A proline sits in a loop of the probable GTP-binding protein EngB, from an unclassified gammaproteobacterium, with exposed backbone around it and a hydrophobic helix face nearby. This is the site our nanobody is modelled against. All structures and binding effects here come from computation rather than measurement.

Target: MPFSQNSDFMLSAKNIKQFPNDSGIEIAFVGRSNSGKSSAINAILNRRKLAKTSKMPGRTQLVNFFSVRDIDHRIVDLPGYGYAKVSNEIKSDWERMVESYLHSRTSLAGLFITVDSRRGLNDLDKMMLSWTESSSMPTIVLLTKADKISKNLYRQLKSTVDISLPVLSSSLLFSSISGEGVLEAQTQLSNWFSINL

Starting nanobody: QVQLQESGGGSVQAGGSLRLSCVASGSDLRIALADWYRQAPGKQRELVAGIRFGDSTNYGDFVKGRFTISRDNAKNTVYLQMDSLKPEDTAVYYCAAIIRSRGSPGAAYWGHGTQVTVSS

Structure prediction before any mutation:
């Protein structure tokens, strides 16, 4: 298991001043609230409760940092977006935090975007994908939560999403419940981390 | 098939300069980010310099302003300018990069290394 033995919570940050040392390599997760982001992090790290789903929009806009092998290999859990009726201030705080993170972290080397397969890409997902194309950020879309649809429909949804993706992006069918895509995501994560010893 | 190849190594006297190049070869690719590492005999491999998004850079503490990382995206090439070289800089220098291609999330690659020897 490439990551499970040495993954641990590091800290939560409310702003840039609280971010850990910007050495090494970090890979971030972003996605709409309830897109399965916490479950995806836990499945990829082969941990049960490391990333927690208790982060409610409107209650917290924290950036959570996890060590994977050591302090120089990190996963970053960015706050979820798209909770429309919570507060306009919370949506603005989210945009400021995410933009601050993306512009400040030189150790950022790749991005997982979680998308509920039944909902497809929303406007904020498309905004993030546009940023990844313009910045050349290595990116993969995790198409999550296909438990209640047939594999035929799930693959049709992937094809629809893939048409909408920028040229330098790709998608992966993903289920934390069935394990689909978990090995592929783990392989991708390990590969990105291999640039830093 | 994507490959990274370092060049520009060689022998130089202390106080001299060398410029290393790292070329990514393949079809329809982009270097997303790159690092230079070095390994001297009997020592662990260590970071020399990295270049990231927006051309932000970082350097190992031992560099102390003597080396400069840069890149030319049109040539898919990363450079390491090494000035004021010391015998302690003698090592094999490796290029590592995350390289993106069409329809790919990007993958990490390592070059085979180029020898730098600094004589006193």
């Amino acid at each position: 298991m490439p990551f499970s033995q040495n993954s641990d919570f590091m800290l939560s940050a409310k702003n840039i001043k609280q971010f850990p040392n910007d050495s090494g390599i970090e890979i971030a997760f972003v996605g709409r609230s309830n897109s399965g982001k916490s479950s995806a992090i836990n499945a990829i790290l082969n941990r049960r409760k490391l990333a927690k789903t208790s982060k409610m929009p409107g209650r917290t806009q924290l950036v959570n940092f996890f060590s994977v092998r050591d302090i120089d290999h990190r996963i970053v859990d960015l706050p979820g977006y798209g909770y429309a009726k919570v507060s306009n201030e919370i949506k603005s705080d989210w945009e400021r935090m995410v933009e601050s993170y993306l512009h400040s972290r030189t150790s950022l080397a790749g991005l997982f975007i979680t998308v509920d397969s039944r909902r497809g890409l929303n406007d904020l997902d498309k905004m993030m994908l546009s940023w990844t194309e313009s910045s050349s950020m290595p990116t993969i879309v995790l198409l999550t939560k296909a438990d209640k649809i047939s594999k035929n429909l799930y693959r049709q949804l992937k094809s629809t999403v893939d048409i909408s993706l920028p040229v330098l992006s790709s998608s992966l069918l993903f289920s934390s419940i069935s394990g689909e895509g978990v090995l592929e995501a783990q392989t991708q994560l390990s590969n990105w981390f291999s640039i830093n010893l | 098939q994507v490959q990274l190849q370092e060049s520009g190594g060689g022998s130089v006297q202390a106080g001299g300069s060398l410029r290393l190049s790292c070329v990514a070869s393949g079809s329809d690719l982009r270097i997303a980010l790159a690092d230079w590492y070095r390994q001297a005999p009997g020592k662990q491999r260590e970071l020399v310099a990295g270049i990231r998004f927006g051309d932000s850079t970082n350097y190992g503490d031992f560099v102390k302003g003597r080396f400069t990382i840069s890149r030319d995206n049109a040539k898919n090439t990363v450079y390491l300018q090494m000035d004021s070289l010391k015998p302690e800089d003698t090592a094999v220098y490796y290029c590592a990069a995350i390289i993106r291609s069409r329809g790919s999330p990007g993958a990490a690659y390592w070059g085979h290394g180029t020898q730098v020897t600094v004589s006193s």

Numbering is sequential along each chain, which makes that proline P138. The binder's A32, F53, I98 and R100 surround it, while framework residues Y37, R45 and W110 cover the target's C-terminal end. Each mutant is built on the reference, meaning the best design so far.

## Mutant 1: F53Y

Should F53Y be made, recognition of the target is predicted to stay about the same. In CDR2, the phenylalanine lies against target S136, M137 and P138, whereas tyrosine shifts to S135 and M137. Binder R100 also gains a hydrogen bond to target S169, but the exchange looks even, and the reference stands.

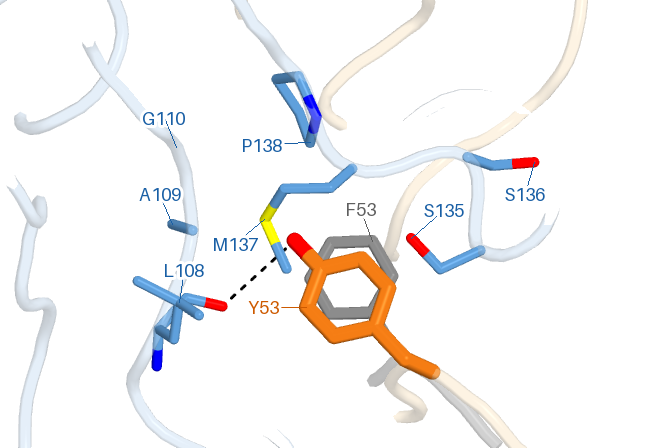
F53Y near target S135 to P138, with the old side chain gray, the new one orange and target residues blue. In every panel, a dashed line is a polar contact in that particular model; only those that persist from model to model count as bonds in the text.

## Mutant 2: S104V

Carrying S104V, the binder is expected to attach less firmly. This CDR3 serine only grazes target L168 and S170, and valine merely brushes L168. The neighbouring binder P105 loses contact with target Q188, so the branched side chain may disturb the loop.

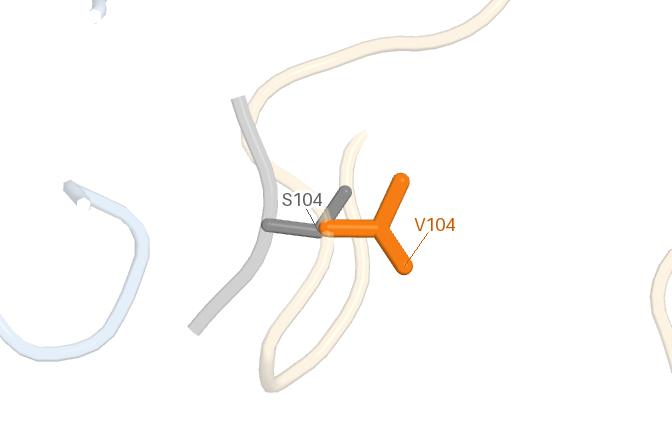
S104V, with no target residue close enough to be drawn.

## Mutant 3: A32G

The thing to know about A32G is that it greatly weakens the predicted interaction. The CDR1 alanine rests its methyl on target P138. Glycine removes that group and may loosen the loop, though the mutant cannot be placed reliably enough to tell.

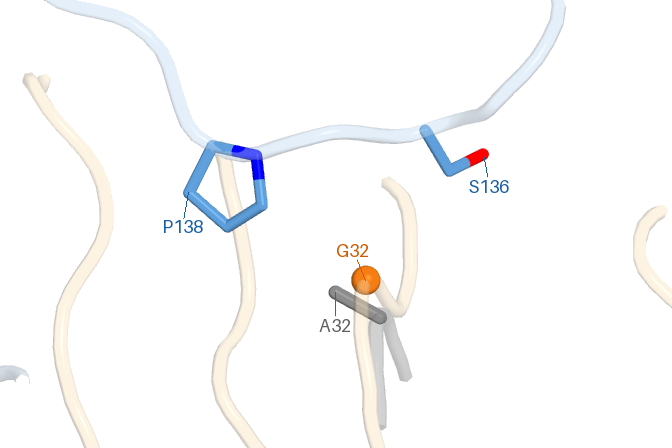
A32G beside target S136 and P138.

## Mutant 4: S56R

Against the target, S56R is predicted to perform better than the reference. The CDR2 serine hardly reaches target T106, but arginine hydrogen-bonds to the backbone of target L102, H103 and R105. A helix ends here, and its free carbonyls probably suit a long, positively charged donor. This becomes the reference.

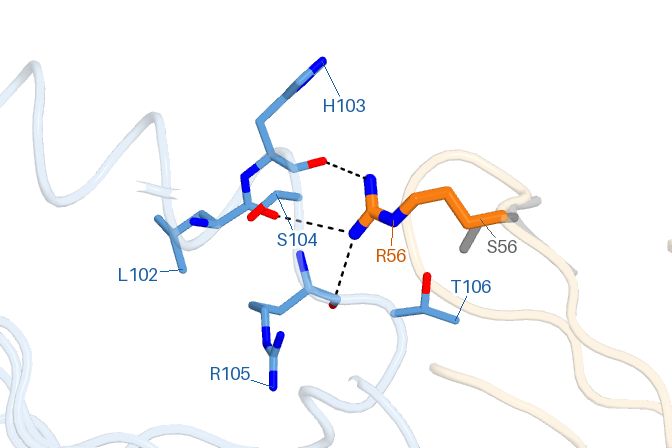
S56R alongside target L102 to T106.

## Mutant 5: R102E/G106Y

R102E/G106Y yields a binder expected to grip less firmly than the reference. Binder R102 leans on target V167, while glutamate finds no lasting partner. The tyrosine keeps its backbone bonds to target Q188 and W192 and adds packing on S136 to P138. It may crowd binder R100, which loses contact with target S136 and its bonds to T132 and M137. Either swap could be responsible.

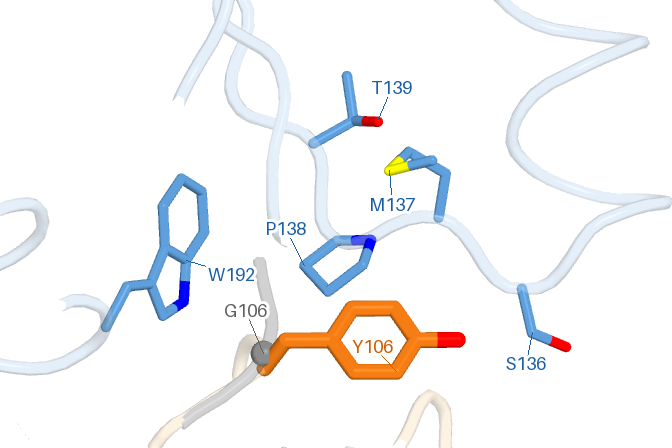
G106Y with target S136 to T139 and W192.

## Mutant 6: S101L/A107E

Should S101L/A107E be made, computed recognition improves. Binder position 101 skims target L168 both before and after, while 107 goes from grazing target N191 to hydrogen-bonding with it. An amide is a natural partner for glutamate, but neither swap is tested alone, so the credit stays with the pair. Both join S56R in the reference.

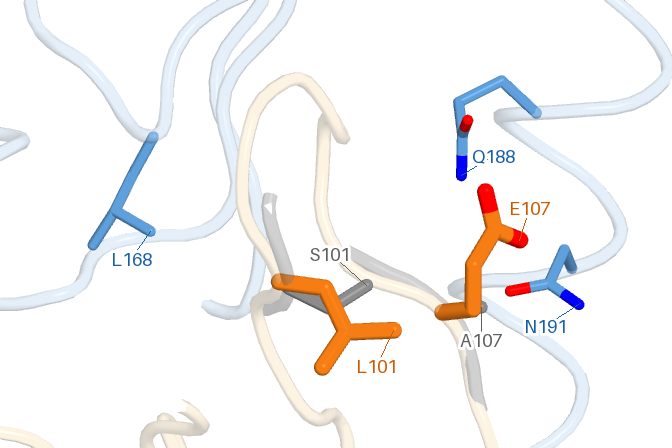
S101L/A107E with target L168, Q188 and N191.

## Mutant 7: P105V/G106A

Carrying P105V/G106A, the binder is predicted to attach far less firmly. Valine still touches target I140 and Q188 but loses the proline's backbone bond to the strand at T139. Alanine retains the glycine's backbone bonds and adds contact with target P138. Binder L33, R56 and R100 all shed contacts, suggesting that a reshaped CDR3 unsettles the wider interface.

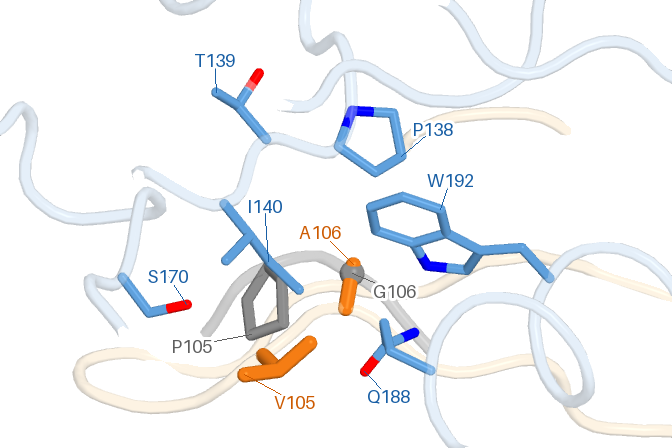
P105V/G106A with target P138 to I140, Q188 and W192.

## Mutant 8: R30S/R56L

R30S/R56L weakens the modelled interaction. Binder R30 forms a salt bridge with target E133, hydrogen-bonds to its backbone and to S136, and lies against L168; serine only brushes S136. Leucine at 56 settles on target S104 and T106 but cannot replace the arginine's bonds to the H103 and R105 backbone. Both losses plausibly matter.

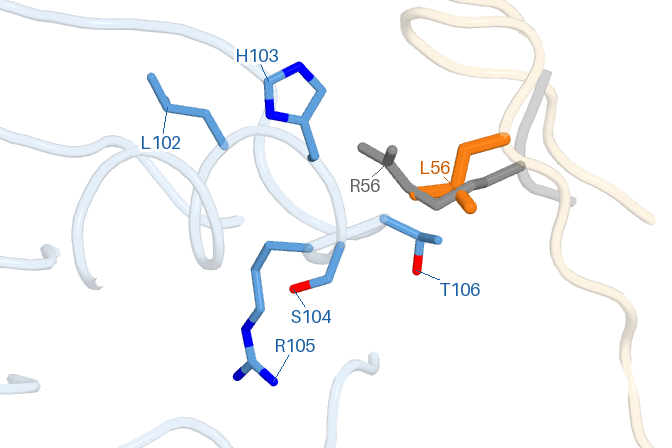
R56L alongside target L102 to T106.

## Mutant 9: F53Y

On the updated reference, F53Y is predicted to perform about on par with phenylalanine. The ring leaves target M137 for H103, W131 and S135, and gains a hydrogen bond to H103. The new contacts apparently just compensate for the old, so F53 stays.

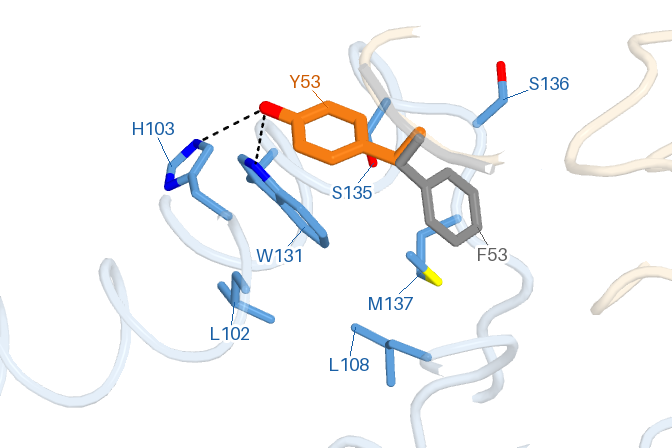
F53Y among target H103, W131, S135 and M137.

## Mutant 10: A32H

A32H yields a binder with a much weaker predicted grip. Histidine keeps the alanine's contacts with target S136 and P138, adds A109 and M137, and bonds to the S136 backbone. However, binder R52 and R56 lose their bonds to the backbone of target T106 and R105. The larger ring probably props CDR2 away from the surface.

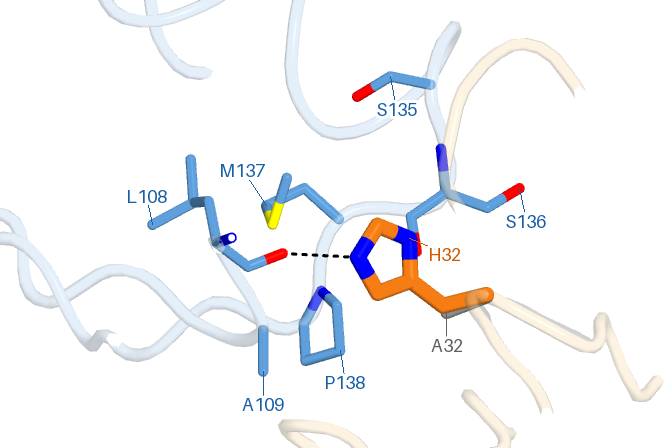
A32H with target A109 and S135 to P138.

## Mutant 11: R100Y

Should R100Y be made, recognition is expected to deteriorate sharply. This CDR3 arginine stretches across target S136 to P138 and hydrogen-bonds to the backbone of T132, M137 and L168. The tyrosine mutant has no dependable modelled position, but a rigid ring with a lone hydroxyl seems unlikely to reproduce that network.

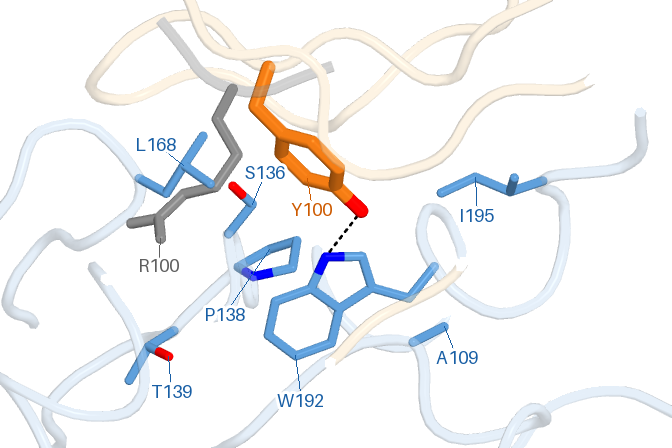
R100Y with target S136, P138, L168 and W192.

## Mutant 12: L33Y

Carrying L33Y, the binder is predicted to hold on far less firmly. The CDR1 leucine fits against the nonpolar target residues A109 and I195. Tyrosine keeps both, reaches P138 and bonds to the A109 backbone. These contacts do not explain the loss, although the ring may be too bulky.

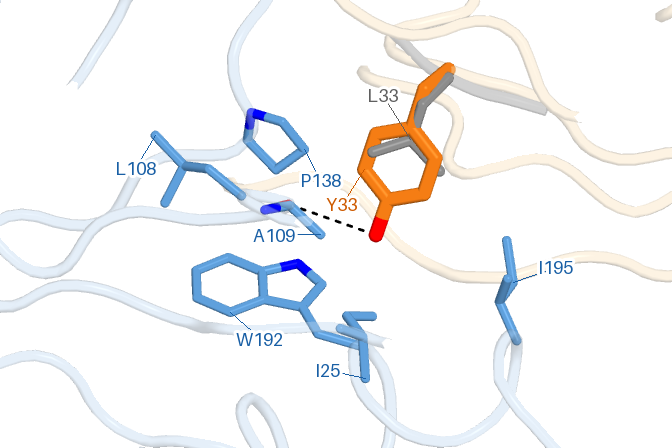
L33Y among target A109, P138, W192 and I195.

## Mutant 13: A32G

Made on the current reference, A32G weakens the computed interaction. Alanine sits against target S136 and P138, which glycine scarcely reaches, and binder R56 loses its bond to the target R105 backbone. Taken with the histidine result, this suggests a space about the size of a methyl group.

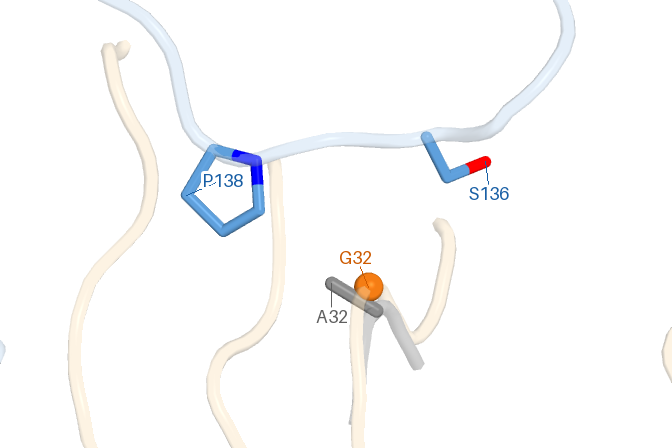
A32G next to target S136 and P138.

## Mutant 14: G103A

Against the target, G103A is predicted to outperform the reference. The backbone bond from this position to target V167 survives, and binder S104 gains a backbone bond to target L168. Alanine is less flexible than glycine and may steady CDR3 in a shape that pairs with this loop. The swap is carried forward.

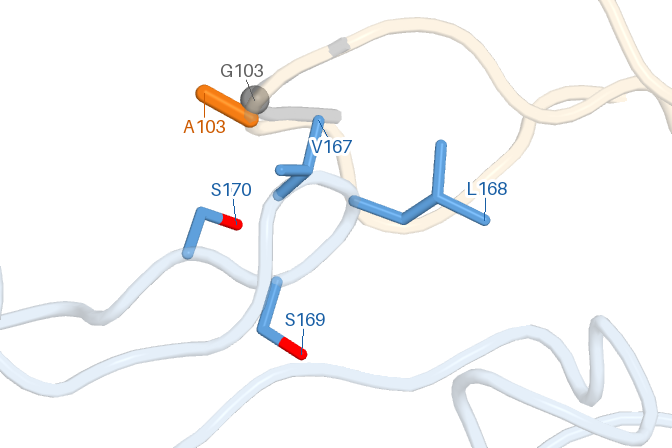
G103A along target V167 to S170.

## Mutant 15: P105S

P105S yields a binder expected to grip less firmly than the reference. Serine keeps the backbone bond to target T139 and the contact with I140, and trades packing on Q188 for a hydrogen bond. Binder R100 regains a bond to target T132, but binder S104 loses its pairing with L168. Proline's rigidity probably helps organize the loop, and it stays.

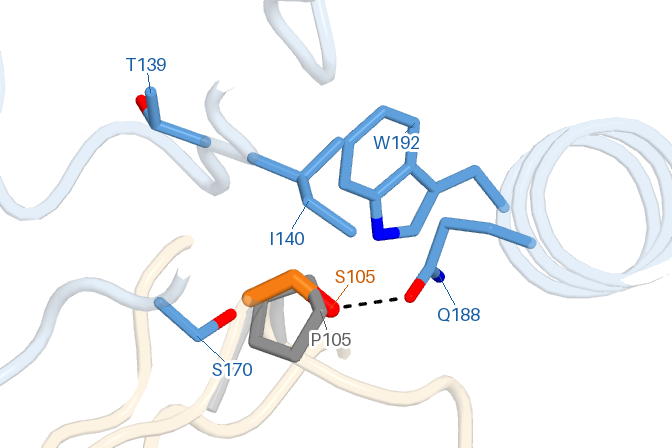
P105S with target T139, I140 and Q188.

## What EngB asks of a binder

The best design is S56R/S101L/G103A/A107E. It is predicted to bind far better than the starting nanobody, and its interface is modelled with confidence.

Final nanobody: QVQLQESGGGSVQAGGSLRLSCVASGSDLRIALADWYRQAPGKQRELVAGIRFGDRTNYGDFVKGRFTISRDNAKNTVYLQMDSLKPEDTAVYYCAAIIRLRASPGEAYWGHGTQVTVSS

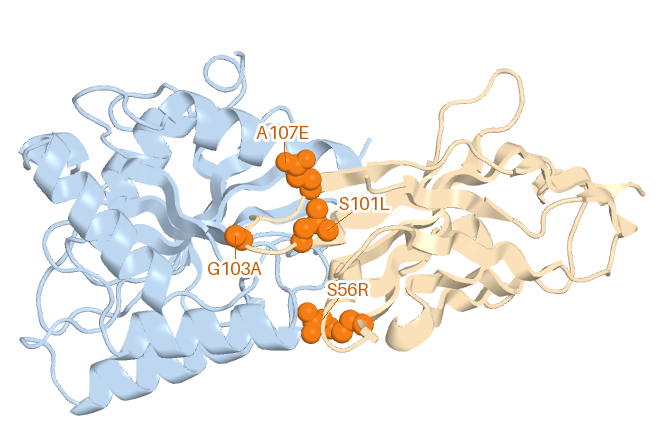
The final complex, with the target pale blue, the binder pale orange and side chains that differ from the start as orange spheres.

The predictions favor a close nonpolar fit around target P138, A109, W192 and I195. On the binder, that means alanine at 32 and leucine at 33, with the untested I98 and W110 covering the helix. Position 53 accepts either phenylalanine or tyrosine.

Around that core, they favor arginines that reach exposed target backbone: R56 at the helix end, R100 across the central loop, and possibly R30 near target E133. In CDR3 they favor A103, S104 and P105, which appear to support backbone pairing with the target, along with L101 and E107 as a pair. Glycine is the cautious choice at 106, although it is only ever replaced alongside another swap.

For predicted affinity, the things to avoid are large rings at binder positions 32, 33 and 100, glycine at 32, valine at 104 and loss of the proline at 105. Extra contacts at a swapped residue count for little here when they cost backbone hydrogen bonds elsewhere.